The starting design was a 66-residue helical minibinder that laid its second and third helices against a DUF1572 family protein from Alicyclobacillus.

Target: MGIRDEGMENLDEVVLSLHRDKMLDLEHRWVNALQQLNDDDLNWRPNDLSNSIANLVVHIAGNFRQRFVSGIGGEPDNRDRNEEFNTRQRFTKQELVNILTEHFAIVHRSMLSMTSQMLNQVYNIQGRDVSGLDVIFGVATHVSEHLGQVLFIAKLRLGEEYQIQVLPHERK

Starting design: SKFKTLKEIREIAKKRAGGNKIKEVTYGFPIFLEEVENRAAAGDADDDDDEDYLYFFSNLYYQLKQ

Backbone model:
């Protein structure tokens, strides 16, 4: 049973390990980006049609809860996606960092308990049937995309001060 | 400057993997996610939760499990 299935479990273990490691890396990079910015930068919107970094933090938090608490965890889905982008609330840096770390903690715990069987299990999210693999890969992709948006805004506010950091492909 | 397509990412991963299917996954995963991030960092991001990205990796995974 366990030993004879090791080849397929090895692929699943690699997939789970890649996602666990990536989510840890993503948390570190998100927090590092926010720490370089002041509250004005974090709540700044490039124009009335664009999102602030604060909007994006609340948005990925909602995504995490919907996927891991509701989707995989089976709890009711109470997400209000549109409210994640409201302009009525201003956040401090500390509040945003707390939101990030609290919601990444949900992800890390879920990733640690995820099994090979759960990768192939089907979950219903937003009326769509998706595999556990699709859930975790979709989350990693979504968070990576929004990190890029955070970096875009950071460069708009800080210019070359932010670009002093070594680009990912230059780290050797 | 140039952003890689999904097919190009798959070919890079295949070339680096040298026929090893687990290495194809190991190399392809970070290349894809870095490209998603880089597109967004250049202002070329999509804000939709249900992008076609959901199926790219699952298709590779299921091909390799056969």
């Amino acid at each position: 049973m366990g030993i004879r299935d090791e080849g397929m479990e090895n692929l699943d273990e690699v997939v789970l390990s890649l996602h666990r490691d990536k989510m840890l890396d993503l948390e570190h990079r998100w927090v590092n980006a926010l720490q370089q910015l002041n509250d004005d930068d974090l709540n700044w919107r490039p124009n009335d049609l664009s999102n602030s970094i604060a909007n994006l933090v609340v948005h990925i938090a909602g995504n995490f809860r919907q996927r891991f608490v509701s989707g995989i965890g089976g709890e009711p889905d109470n997400r209000d996606r549109n409210e994640e982008f409201n302009t009525r609330q201003r956040f401090t840096k500390q509040e945003l960092v707390n939101i990030l770390t609290e919601h990444f903690a949900i992800v890390h715990r879920s990733m640690l308990s995820m099994t090979s069987q759960m990768l192939n299990q089907v979950y219903n999210i937003q009326g769509r049937d998706v595999s556990g693999l699709d859930v975790i890969f979709g989350v990693a992709t979504h968070v990576s995309e929004h990190l890029g948006q955070v970096l875009f805004i950071a460069k708009l506010r800080l210019g070359e001060e932010y670009q002093i950091q070594v680009l990912p492909h230059e780290r050797k | 400057s140039k952003f890689k397509t999904l097919k190009e990412i798959r070919e890079i991963a295949k070339k680096r993997a040298g026929g090893n299917k687990i290495k194809e996954v190991t190399y392809g995963f970070p290349i894809f996610l870095e490209e998603v991030e880089n597109r967004a960092a250049a202002g070329d991001a999509d804000d939709d939760d249900d992008e076609d990205y959901l199926y790219f990796f699952s298709n590779l995974y299921y091909q390799l499990k056969q």

Every structure and outcome here was computed, so the effects are plausible but untested by measurement.

The binder's Phe29, Phe32 and Phe57 gathered around the target's Phe137, while its Ile22, Tyr61 and Leu64 covered target Leu11. Salt bridges joined binder Glu37 to target Arg29 and binder Lys65 to target Asp12.

## Mutant 1: Leu33, Ala41

The predicted interaction suffered badly with leucine 33 to phenylalanine and alanine 41 to aspartate. No reliable pose emerged. Leu33 had rested against the target's Lys22, Ala140 and Thr141, and Ala41 against its Gly148, so a crowded ring or a buried charge may have been responsible.

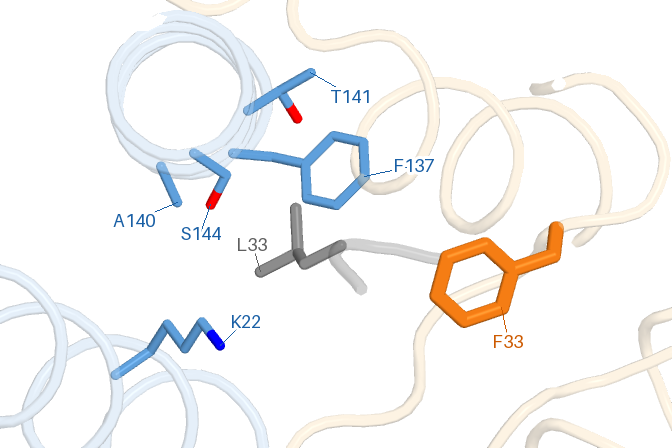
Leucine 33 to phenylalanine, overlaid on the earlier pose, with the old side chain gray, the new one orange, and target residues including Lys22, Ala140 and Thr141 blue. The close-ups each come from a single predicted structure, whose polar contacts are dashed; the text follows the consensus of the predictions, so the two can differ.

## Mutant 2: Phe32, Val36, Ala41

Together, phenylalanine 32 to histidine, valine 36 to leucine and alanine 41 to valine were a major setback for predicted binding. The mutant could not be placed with confidence. Phe32 had covered target Phe137 and Thr141, a job that polar histidine may do poorly, and leucine may have crowded the spot Val36 filled beside target Glu145.

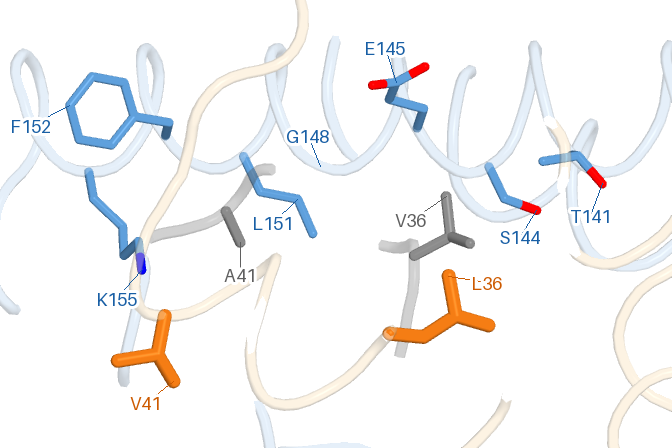
Valine 36 to leucine and alanine 41 to valine, overlaid on the earlier pose near target Thr141, Glu145 and Gly148.

## Mutant 3: Phe29, Val36, Phe57

Phenylalanine 29 to tyrosine, valine 36 to threonine and phenylalanine 57 to leucine seemed to diminish modelled affinity sharply, leaving the pose uncertain. Both phenylalanines had touched target Phe137. Adding hydroxyls while removing a ring plausibly disrupted this greasy core.

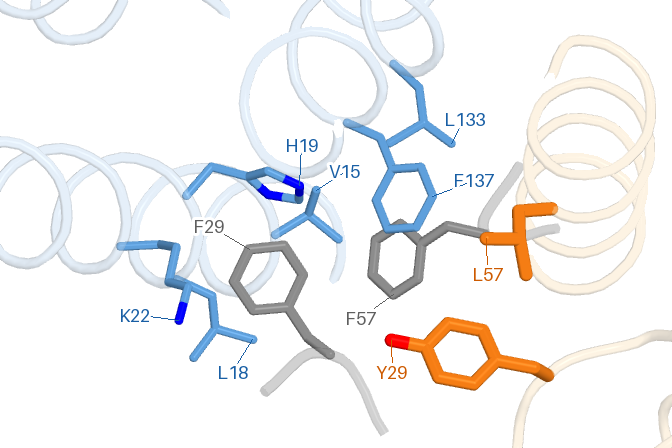
Phenylalanine 57 to leucine and phenylalanine 29 to tyrosine, near target His19, Leu133 and Phe137.

## Mutant 4: Glu34, Glu37, Leu64

Per the model, glutamate 34 to glutamine, glutamate 37 to aspartate and leucine 64 to methionine probably impaired recognition severely. There was no trustworthy pose to inspect, but the shorter Asp37 may have failed to reach target Arg29.

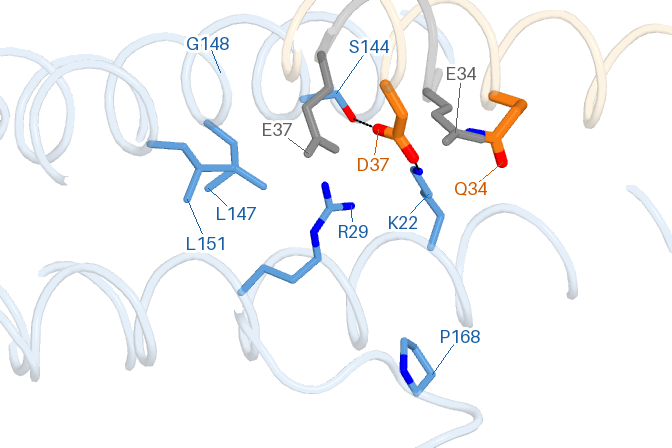
Glutamate 37 to aspartate and glutamate 34 to glutamine, near target Lys22 and Arg29.

## Mutant 5: Phe32, Glu37, Phe57

The computed interaction suffered heavily with phenylalanine 32 to leucine, glutamate 37 to arginine and phenylalanine 57 to tyrosine. The binder's placement was again unresolved. Arg37 would presumably repel target Arg29, and the other edits altered two rings that had met target Phe137.

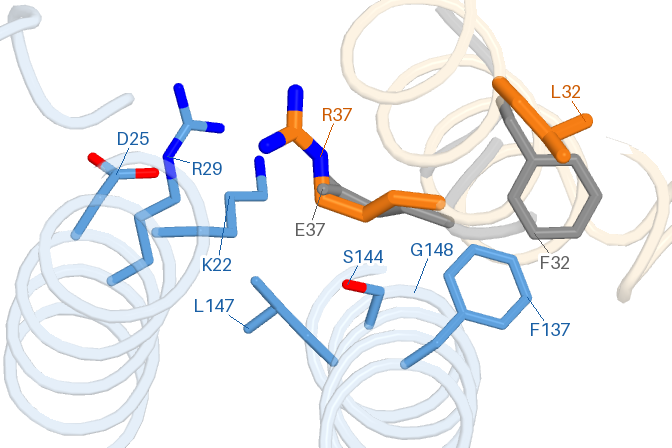
Glutamate 37 to arginine and phenylalanine 32 to leucine, near target Arg29 and Phe137.

## Mutant 6: Glu34, Tyr55, Tyr62

Glutamate 34 to arginine, tyrosine 55 to glutamate and tyrosine 62 to alanine were neutral for predicted binding and were not kept. None of the original residues had much hold on the target, which may explain the tolerance, even with Arg34 near the like charges of target Lys22 and Arg29.

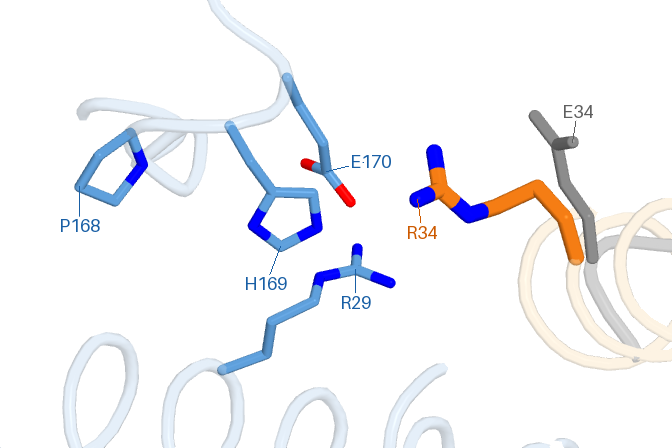
Glutamate 34 to arginine, near target Arg29.

## Mutant 7: Glu34, Ala41, Ala45

Glutamate 34 to aspartate, alanine 41 to leucine and alanine 45 to serine seemed to leave predicted affinity intact. Asp34 paired with target Lys22, Leu41 reached target Leu151 and Phe152, and Ser45 hydrogen-bonded to target Gln149, while binder Tyr53 lost target Thr141. The new contacts brought no net gain, and the starting design stayed.

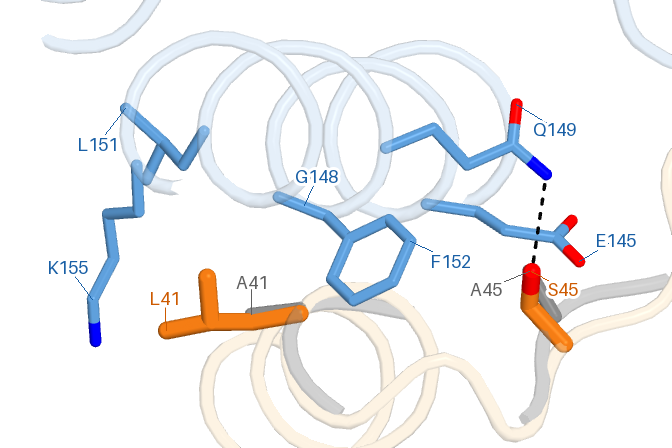
Alanine 41 to leucine and alanine 45 to serine, near target Gln149, Leu151 and Phe152.

## Mutant 8: Phe29, Pro30

In the model, phenylalanine 29 to methionine and proline 30 to methionine probably enhanced recognition. Pro30 had made no lasting contact. Met30 took over the target's Leu18, His19 and Lys22 from Phe29, while Met29 settled against its Leu133 and Phe137. Two flexible side chains may fit this surface better than one ring, and removing proline may have steadied the helix. This became the working design.

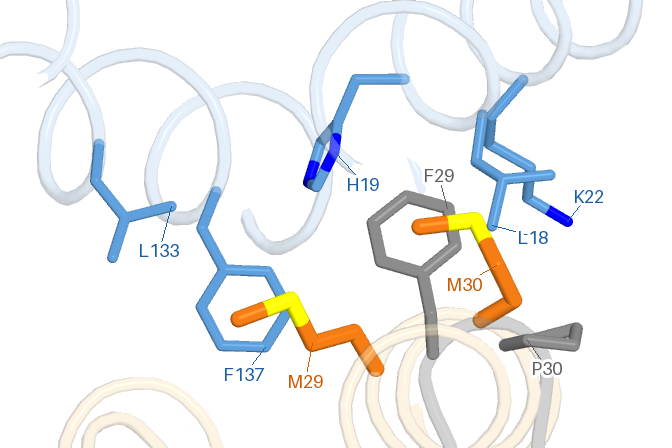
Phenylalanine 29 and proline 30 to methionine, near target Leu18, His19 and Phe137.

## Mutant 9: Ile22, Glu34, Gly43

The predicted interaction suffered with isoleucine 22 to valine, glutamate 34 to aspartate and glycine 43 to asparagine. Val22 kept the target's Leu11 and Val14 but lost its Gly7 and Asn10. Asp34 bridged to target Lys22, and Asn43 leaned on target Phe152. These contacts gave no clear cause, though the loop may have needed glycine's flexibility.

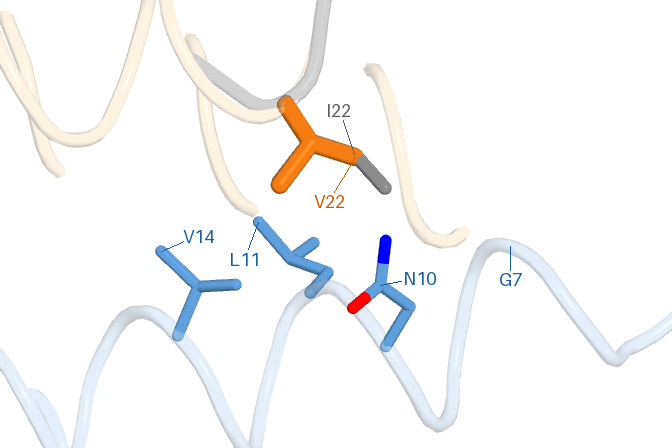
Isoleucine 22 to valine, near target Gly7, Asn10, Leu11 and Val14.

## Mutant 10: Thr26, Glu37

Threonine 26 to tryptophan and glutamate 37 to serine were a setback for modelled binding. Trp26 added contact with target Leu11. Ser37 hydrogen-bonded to the backbone of target Ser144 but gave up the target's Arg29 and Leu147. Binder Glu34 picked up salt bridges to target Lys22 and Arg29, apparently without compensating.

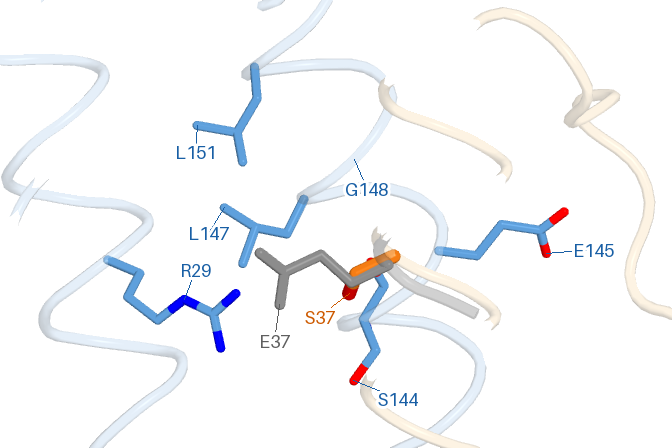
Glutamate 37 to serine, near target Arg29, Ser144 and Leu147.

## Mutant 11: Ile22, Tyr55

Isoleucine 22 to leucine and tyrosine 55 to arginine seemed to leave computed affinity unchanged and were set aside. Leu22 still covered target Leu11 and Val14. Tyr55's hydrogen bond to target Arg128 disappeared, suggesting it was dispensable.

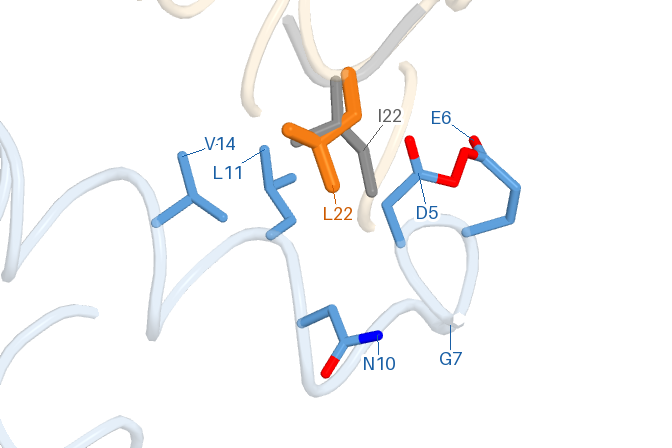
Isoleucine 22 to leucine, near target Asn10, Leu11 and Val14.

## Mutant 12: Lys23, Gly43, Leu54

Lysine 23 to leucine, glycine 43 to asparagine and leucine 54 to tyrosine were predicted to impair recognition greatly. Leu23 only grazed target Val14, Asn43 again met target Phe152, and position 54 shifted from the target's Thr141 to its Phe137 and Gly138. The contacts did not explain so large a loss.

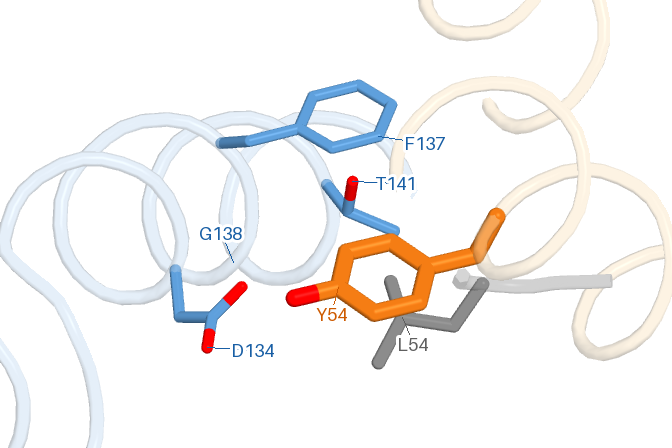
Leucine 54 to tyrosine, near target Phe137, Gly138 and Thr141.

## Mutant 13: Lys21, Met30, Tyr62

The modelled interaction suffered with lysine 21 to proline, methionine 30 to proline and tyrosine 62 to arginine. Met30's packing dwindled to a brush with target Leu18, and Arg62 traded the target's Ser131 and Leu133 for a salt bridge to its Asp134. Binder Ile22 and Thr26 also lost contacts, perhaps because the prolines distorted their helix.

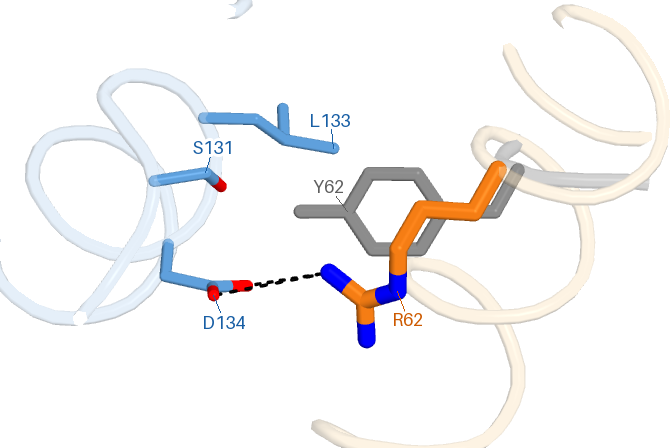
Tyrosine 62 to arginine, near target Ser131, Leu133 and Asp134.

## Mutant 14: Asn20, Ile22, Glu34

Asparagine 20 to serine, isoleucine 22 to valine and glutamate 34 to aspartate improved predicted binding, and all entered the working design. Val22 held target Leu11 and Val14, and Asp34 turned a glancing contact with target Lys22 into a salt bridge. Mutant 9 shared both edits, so the difference lay in gaining Ser20, keeping Gly43, or both. Ser20 itself made no persistent contact.

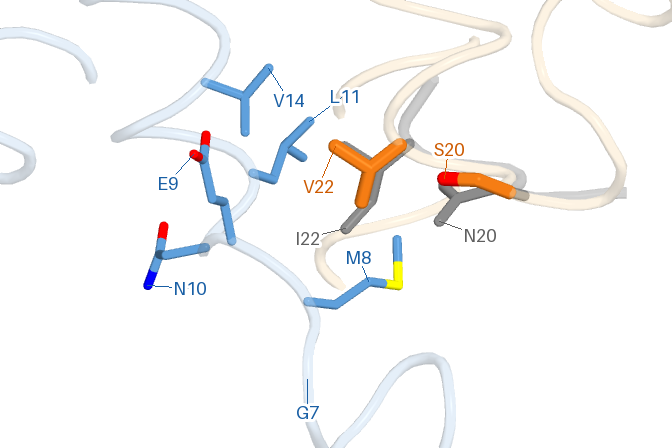
Isoleucine 22 to valine and asparagine 20 to serine, near target Leu11 and Val14.

## Mutant 15: Thr26, Asp47, Leu54

Threonine 26 to alanine, aspartate 47 to histidine and leucine 54 to tyrosine seemed to enhance predicted affinity and were carried forward. Ala26 retained target Val14 and Val15, and His47 gained a hydrogen bond to target Glu145, which aspartate would tend to repel. Leu54 had touched target Phe137. Tyr54 also covered the target's Gly138 and Thr141 and hydrogen-bonded to its Asp134 side chain and nearby backbone. Since Tyr54 appeared in mutant 12 too, it did not guarantee a gain.

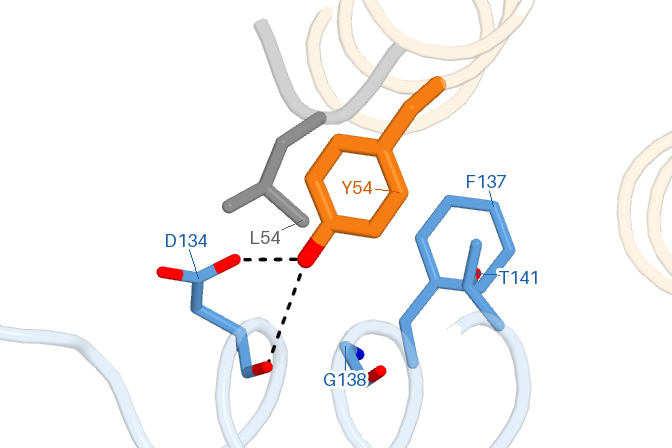
Leucine 54 to tyrosine, near target Asp134, Phe137, Gly138 and Thr141.

## Mutant 16: Arg16, Ala40, Tyr62

Per the model, arginine 16 to glutamine, alanine 40 to phenylalanine and tyrosine 62 to tryptophan probably left recognition intact. Gln16 stayed off the interface, Phe40 reached target Gln149, and Trp62 swapped a hydrogen bond to target Ser131 for broader packing. Binder Val36 and His47 lost contacts, perhaps cancelling any gain. The edits were not kept.

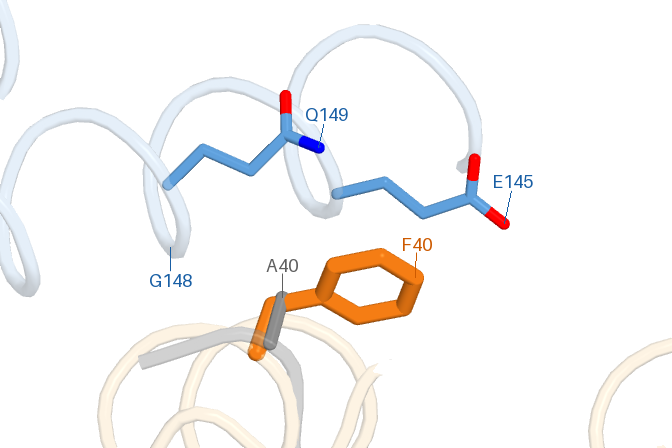
Alanine 40 to phenylalanine, near target Glu145, Gly148 and Gln149.

## What this target wants

The best design was mutant 15, which included the edits of mutants 8 and 14 and was predicted to bind far better than the start.

Final design: SKFKTLKEIREIAKKRAGGSKVKEVAYGMMIFLDEVENRAAAGDADHDDDEDYYYFFSNLYYQLKQ

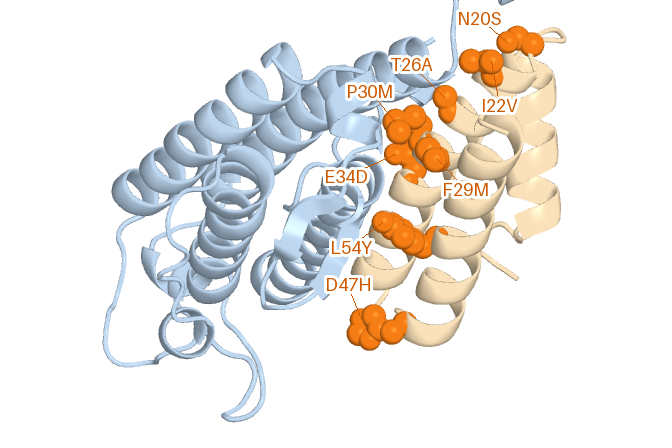
The final complex, with the target pale blue, the binder pale orange and side chains changed from the start as orange spheres.

The predictions favored a hydrophobic core, with binder Met29, Phe32, Leu33 and Phe57 around target Phe137, Val36 on target Thr141, and Met30 on target Leu18. Beside it, an aliphatic residue at binder position 22 joined Tyr61 and Leu64 over target Leu11.

Around that core they favored matched polar partners: binder Glu37 with target Arg29, Asp34 with target Lys22, Lys65 with target Asp12, His47 with target Glu145, and Tyr54 with target Asp134.

Because edits always came in groups, individual credit remained an inference. With that caveat, the predictions argued against replacing the binder's Glu37, adding polar groups to its core, putting proline in its second helix, or exchanging its Gly43 for asparagine.